User: How can a minibinder grip a site that mixes greasy helical side chains with positively charged ones? The target is a bacterial SCP2 sterol-binding domain-containing protein.

Target sequence: MLLGSNEWWAEAMKIVNSDETYYQLAKNLNKSYTFKVLAEPENGISENIIMGYKIENGKIVDHWEDERPTDFVIAGPYKVWYQILKGKMGPVKAMTMRKLKVKGPLPEMLKYNKATLRWVELLRTIKTEFHGNYE

Starting binder: GLSVIEVVIQVADMMLNGADAEDVLAFVLENGADNILDEIKKLEEKVESKVDDLDDIFEELGLSPEEAEYVYIAILVVWYLKDLLEDYYHHHHH

Predicted starting complex, target first:
């Protein structure tokens, strides 16, 4: 399933929305997110990829590909997202090392830090196909 | 008042437990040393100079994944506190 495709999101929603551990960690979470995956033309990725989504009460309820206002915007090079999904880098480390730029309230993000870690664990189980030279 | 390291550690713990920006600001203003913004800026500079070496440093220190994660969180808190306090003192200068 190509990263960020409708098929990829269908699998992500199936996995995340059925995970009891994520639900208990995120049941009060009601926020929208934009993952802005920055282009790497030298690696065959010619345009930014927008992976927008909404969490309502611990469930993924919507996703989109256009850039729109969201509670959080997390941006970084395609390579960083690849490394996170491959288990080579943690999401907090990526933010701390400024490989991901985060717009949004840090206290709210840290309140749900364990939910974020579980989210990434779950997404790592998707049989993701990557763009360009990362495949 | 509390040292810059103690402030950072307690704020990280507070935020992991749901404290918001108002709670954090009140804690720092009540409990931090008078020069806390200057100390945060000095700490931020030290962290920035070493951020690319953190993996090697953590390996040499033998940190567990959980300990390394907490240090990464503490560093995010340093950057957050710098911005928070700069914004606070900017609004209180006339």

Model: It has to cover nonpolar surface while accommodating the charges. Here, binder helix 4 lies against the target's Val92, Met95, Thr96, Leu106, Pro107 and Leu110. Helix 1 shares the last three, while helix 3 meets target Met97 and forms salt bridges with Lys93 and Arg98. All structures and outcomes here are computed, not measured.

User: Is G18N+A21V+E69D harmful or helpful to the complex?

Model: Harmful, by prediction. Binder Asn18, in a loop, gains a hydrogen bond to target Lys111, and Val21 packs against target Pro107. But the shorter Asp69 only grazes target Val92, and binder Trp79 leaves target Thr96. Those losses may outweigh the gains.

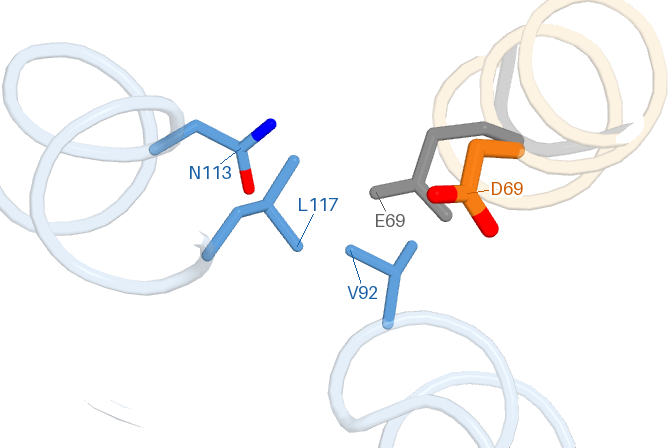
E69D near target Val92, Asn113 and Leu117, with the old side chain gray, the new one orange and target residues blue. Throughout, dashed lines are the polar contacts of just the one model drawn; the text counts only contacts that most of the models share.

User: Does M15D+W79Y+Y80S hurt or help binding?

Model: It is predicted to hurt badly, leaving no reliable pose. Binder Met15 and Tyr80 normally cover target Leu106 and Pro107, while Trp79 rests on target Thr96 and Arg98. Aspartate and serine are probably poor covers for that greasy patch.

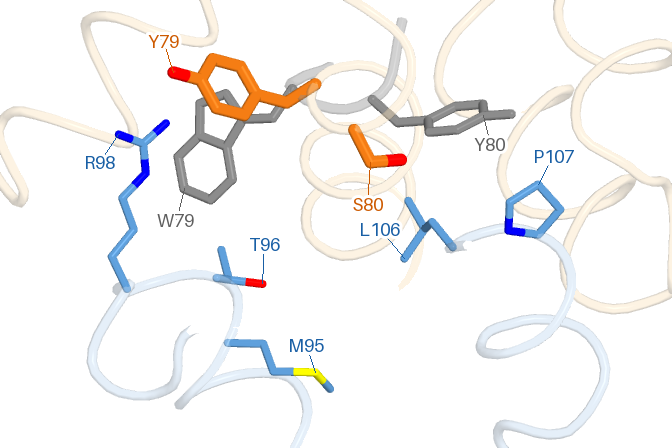
W79Y+Y80S laid onto the earlier pose, near target Thr96, Arg98, Leu106 and Pro107.

User: Is G18Y an upgrade or a downgrade?

Model: A predicted downgrade. Tyrosine packs against target Lys111, which glycine only brushes, so contacts don't explain it. The binder's loop may need glycine's backbone freedom.

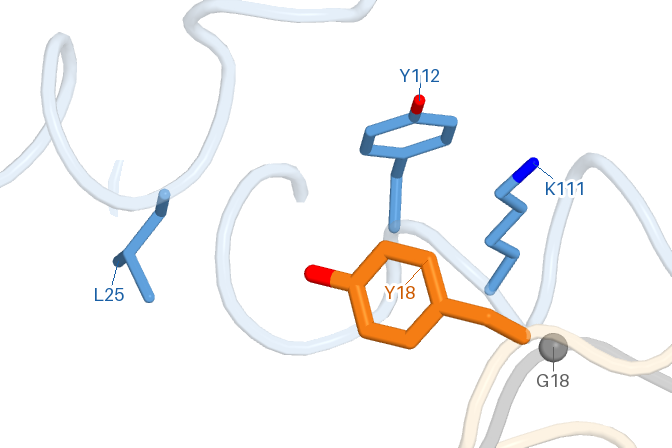
G18Y near target Leu25, Lys111 and Tyr112.

User: Should I worry that V77E might wreck binding?

Model: Yes, binding is predicted to worsen sharply. Binder Val77 sits at the fringe of target Leu106 and Leu110. Glutamate presses against Leu110, and despite new contacts elsewhere, binder Met15 loses Leu106 and Ile73 loses Leu110. A charge probably disrupts this nonpolar cluster.

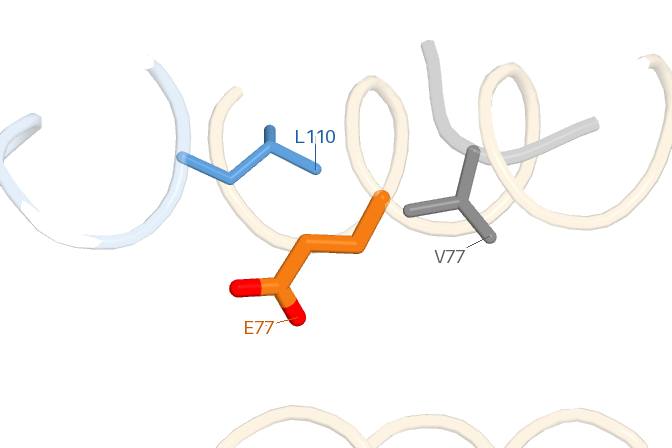
V77E beside target Leu110.

User: Does A19P+Y72Q+L76Q favour or disfavour binding?

Model: The predictions disfavour it. Binder Pro19 packs on target Pro107, and both glutamines hydrogen-bond to target Thr96. However, Tyr72's packing on target Lys93 and Leu76's on target Met95 disappear. Polar bonds seem a poor trade for that coverage.

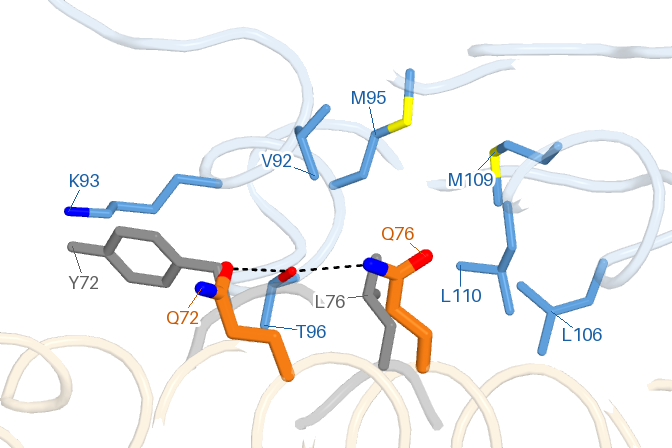
L76Q+Y72Q near target Lys93, Met95, Thr96 and Leu106.

User: Is E44Y+D52T harmful or helpful?

Model: Very harmful in the model. These helix 3 acids only skim target Arg98 and Met97, respectively, and neither replacement keeps a steady contact. The pose shifts and binder Trp79 loses target Thr96. Removing negative charge near a basic surface may contribute.

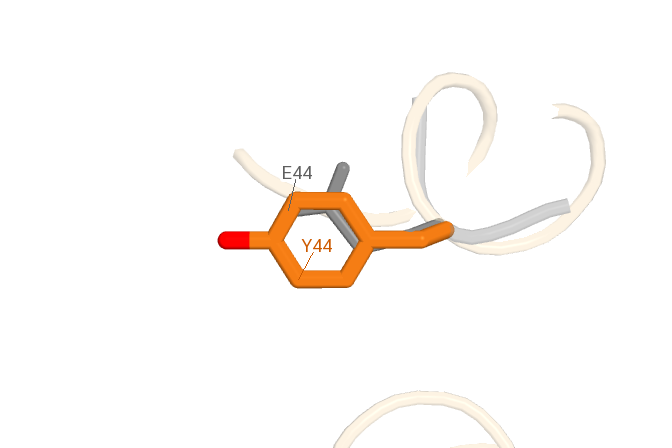
E44Y, with the old binder laid onto the new pose and no target residue close enough to draw.

User: Does V51I hurt or help?

Model: It is predicted to help, and becomes the running best. Binder position 51 still packs against target Met97, and isoleucine's extra carbon probably fills the space beside that flexible side chain better.

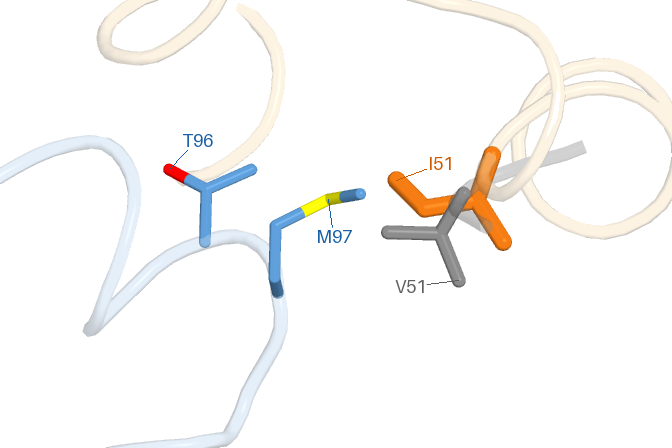
V51I beside target Thr96 and Met97.

User: With that carried forward, is L16N+D55L+E69N an upgrade or a downgrade?

Model: A large predicted downgrade, with no dependable pose. The mutations replace binder Leu16, which packs on target Leu110 and Asn113; Asp55, which pairs with target Lys93; and Glu69, which packs on target Val92. Any of these losses could matter.

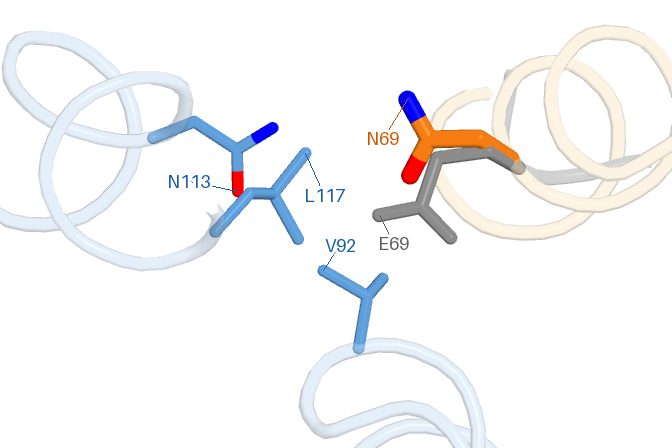
E69N laid onto the earlier pose, near target Val92, Asn113 and Leu117.

User: I'm worried about Y72I. Should I be?

Model: Yes, predicted binding is far worse, and no convincing pose emerges. Binder Tyr72 packs against target Lys93 and Thr96, with a backbone hydrogen bond to the latter. Isoleucine lacks both the broad ring and the hydroxyl, so greasiness alone seems insufficient.

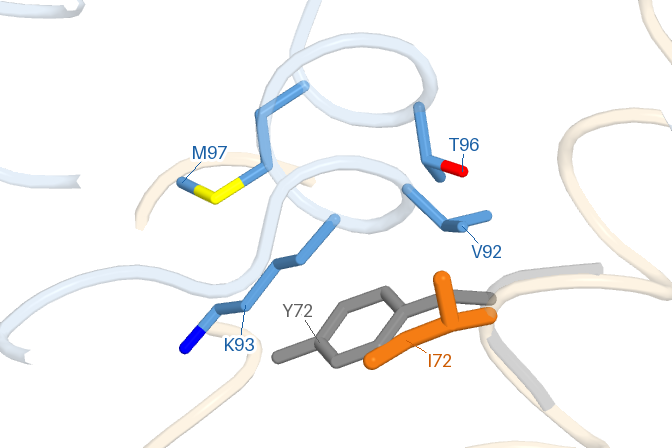
Y72I near target Val92, Lys93, Thr96 and Met97.

User: Does Y80W+L84Q favour or disfavour binding?

Model: It is expected to favour binding, and both mutations join the running best. Binder Trp80 covers target Leu106 and Pro107 as tyrosine does, but with a larger ring. Position 84 makes no steady target contact either way. The ring is a plausible cause, though this step doesn't isolate it.

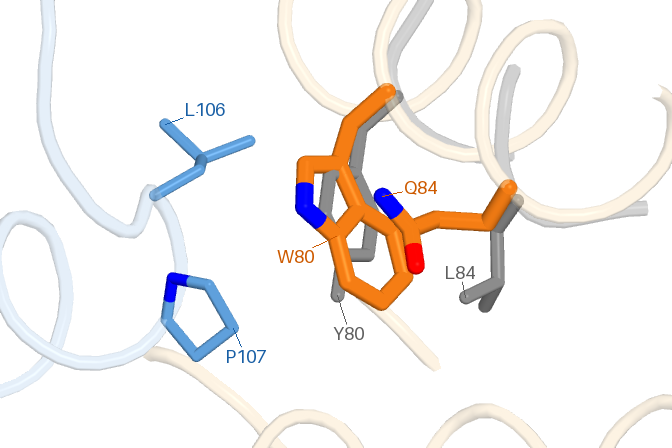
Y80W+L84Q with target Leu106 and Pro107.

User: Is V77F harmful or helpful?

Model: Strongly harmful, by prediction. Phenylalanine finds no steady target contact. Binder Glu44 gains a salt bridge to target Arg98, but Met15 loses target Leu106 and its backbone hydrogen bond with target Lys111, while Leu16 loses target Leu110. Like glutamate, this larger side chain may displace helix 1.

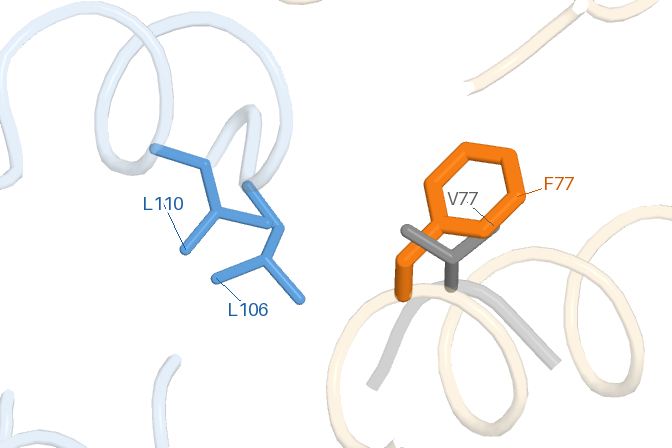
V77F near target Leu106 and Leu110.

User: Does A21G+E48K+I75M hurt or help?

Model: It hurts predicted binding. Binder Gly21 still grazes target Pro107, and Met75 keeps isoleucine's contact with target Thr96. Lys48, however, forfeits glutamate's salt bridge to target Arg98, a likely cost, and binder Leu16 slips off target Leu110.

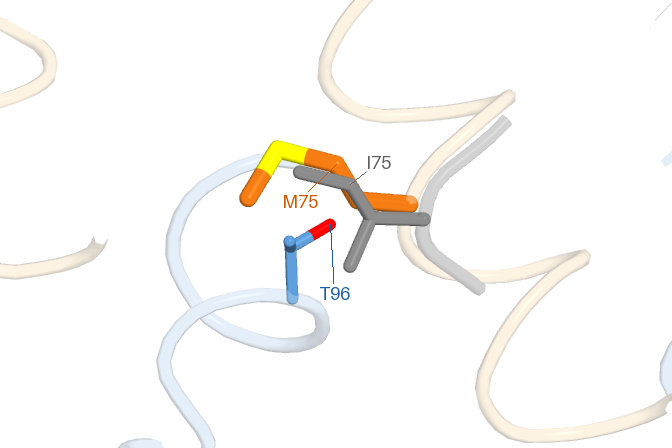
I75M beside target Thr96.

User: Is E48K+D55V an upgrade or a downgrade?

Model: A steep downgrade in the model. Both helix 3 salt bridges vanish: binder Lys48 puts positive charge near target Arg98, and Val55 merely packs on target Lys93. Some packing elsewhere goes too. These target charges appear to need acidic partners.

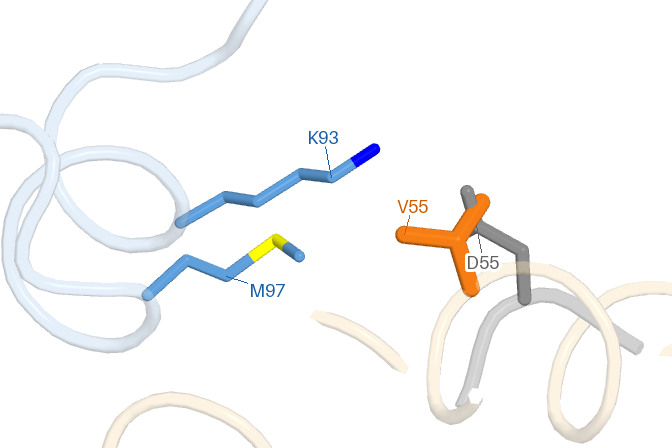
D55V near target Lys93 and Met97.

User: Could I51L+W79R+H90R wreck binding?

Model: No, it is predicted to enhance binding, and becomes the running best. Binder Leu51 stays on target Met97, while position 90 still has no steady contact. Arg79 keeps tryptophan's packing on target Thr96 and Arg98 and hydrogen-bonds to Thr96's backbone, despite the like charge nearby. Binder Tyr72 gains target Val92, although Leu16 loses target Leu110. No single mutation can claim the credit.

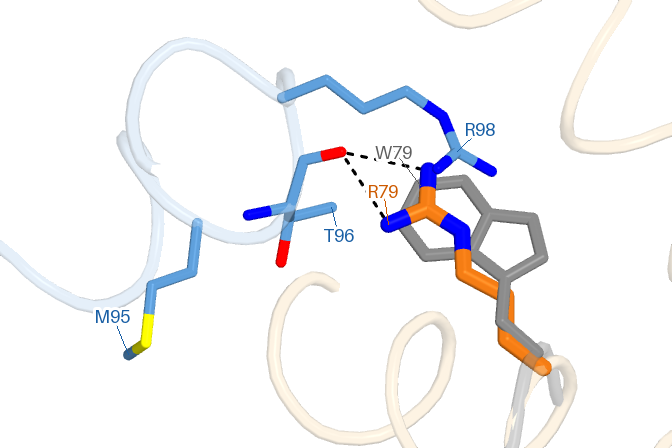
W79R near target Met95, Thr96 and Arg98.

User: Does L16N+G18N+D20E favour or disfavour binding?

Model: It strongly disfavours modelled binding. Binder Asn18 packs on target Lys111, but Asn16 loses leucine's contact with target Asn113, and Glu20 loses a faint one with target Pro107. Binder Met15 also gives up target Leu106 and its backbone bond with Lys111, suggesting that the end of helix 1 is unsettled.

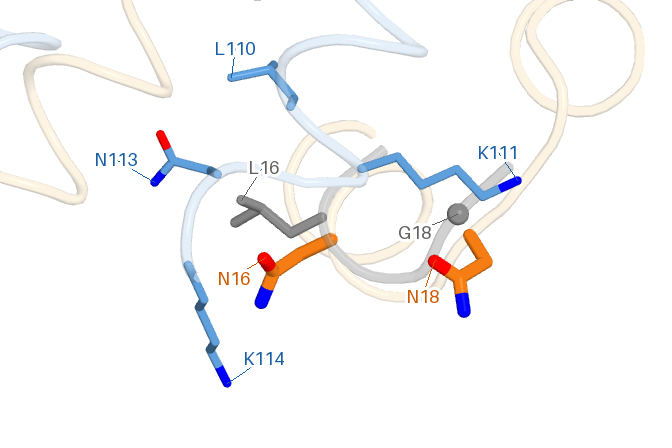
L16N+G18N near target Leu110, Lys111, Asn113 and Lys114.

User: Is D52L+L76I+R79D harmful or helpful?

Model: It is predicted to be very harmful. Binder Leu52 still skims target Met97, and Ile76 keeps target Met95, Thr96 and Leu106. Asp79 forms a salt bridge with target Arg98 but loses arginine's packing and its bond to Thr96, while binder Tyr72 loses target Val92. Reach may matter more than charge at position 79, though the other mutations cloud this.

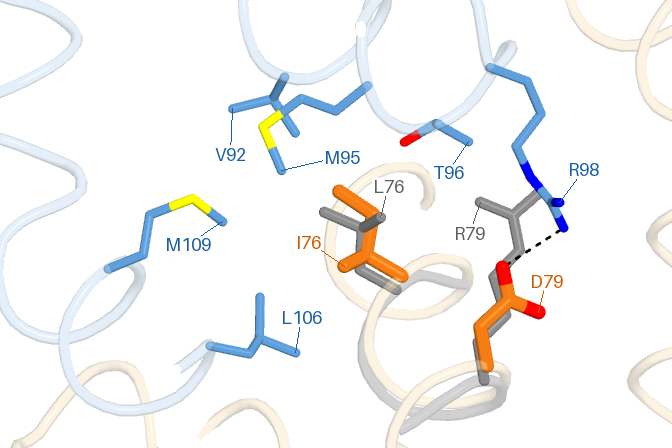
L76I+R79D near target Met95, Thr96, Arg98 and Leu106.

User: Does A21L+I75V+V77A hurt or help?

Model: It hurts, by prediction. Binder Leu21 loses alanine's light touch on target Pro107, Val75 stays on target Thr96, and Ala77 grazes target Leu106 but no longer Leu110. Binder Tyr72 also loses target Val92. Two smaller side chains may leave helix 4 underpacked.

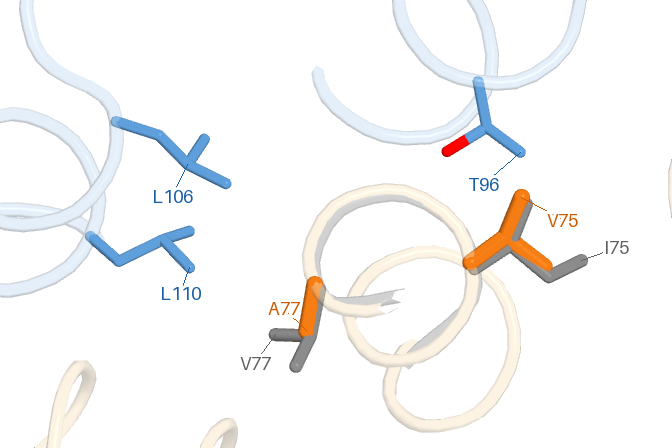
I75V+V77A near target Thr96, Leu106 and Leu110.

User: Is L16M an upgrade or a downgrade?

Model: Neither; it is a predicted sideways move, so leucine stays. Binder Met16 packs on target Leu110 instead of Asn113, apparently an even trade.

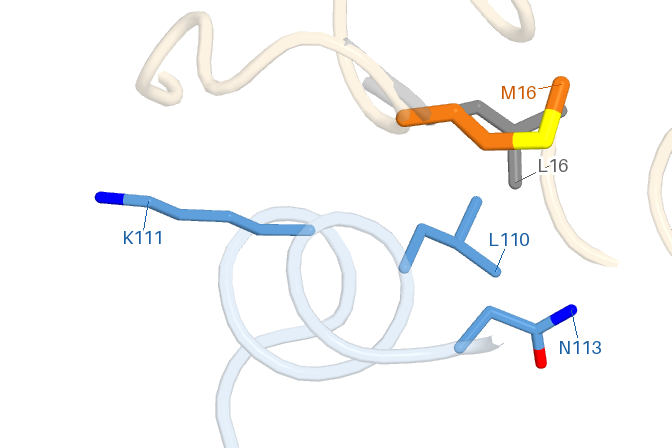
L16M near target Leu110, Lys111 and Asn113.

User: Which design comes out best, and what does this target want?

Model: The best carries V51L+W79R+Y80W+L84Q+H90R. It is predicted to bind far better than the start, with a confidently modelled interface.

Final binder: GLSVIEVVIQVADMMLNGADAEDVLAFVLENGADNILDEIKKLEEKVESKLDDLDDIFEELGLSPEEAEYVYIAILVVRWLKDQLEDYYRHHHH

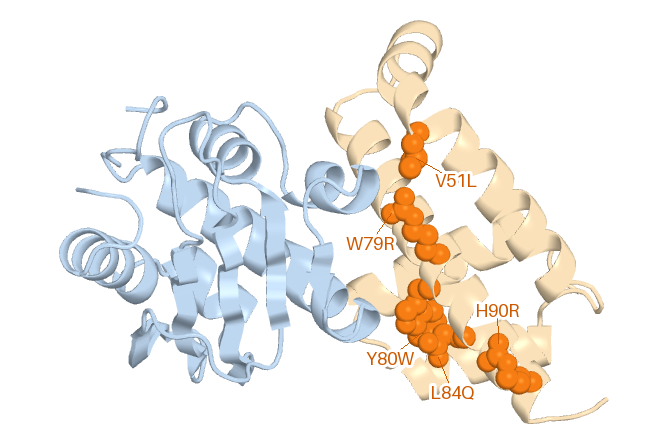
The final complex, with the target pale blue, the binder pale orange and side chains that differ from the start as orange spheres.

The predictions favour broad nonpolar coverage: binder Met15, Ile73 and Trp80 over the target's Leu106, Pro107 and Leu110 patch, with leucine or methionine at binder position 16. Around target Thr96, they favour binder Tyr72, Ile75, Leu76 and a long side chain such as Arg79. Binder position 51 suits isoleucine or leucine against target Met97, while the acids Glu48 and Asp55 should stay paired with target Arg98 and Lys93.

They also favour keeping binder Gly18, Glu69 and Val77. Avoid bulk or charge at position 77, losing the ring at 72, stripping the acids from helix 3, or trading nonpolar packing for an extra polar bond.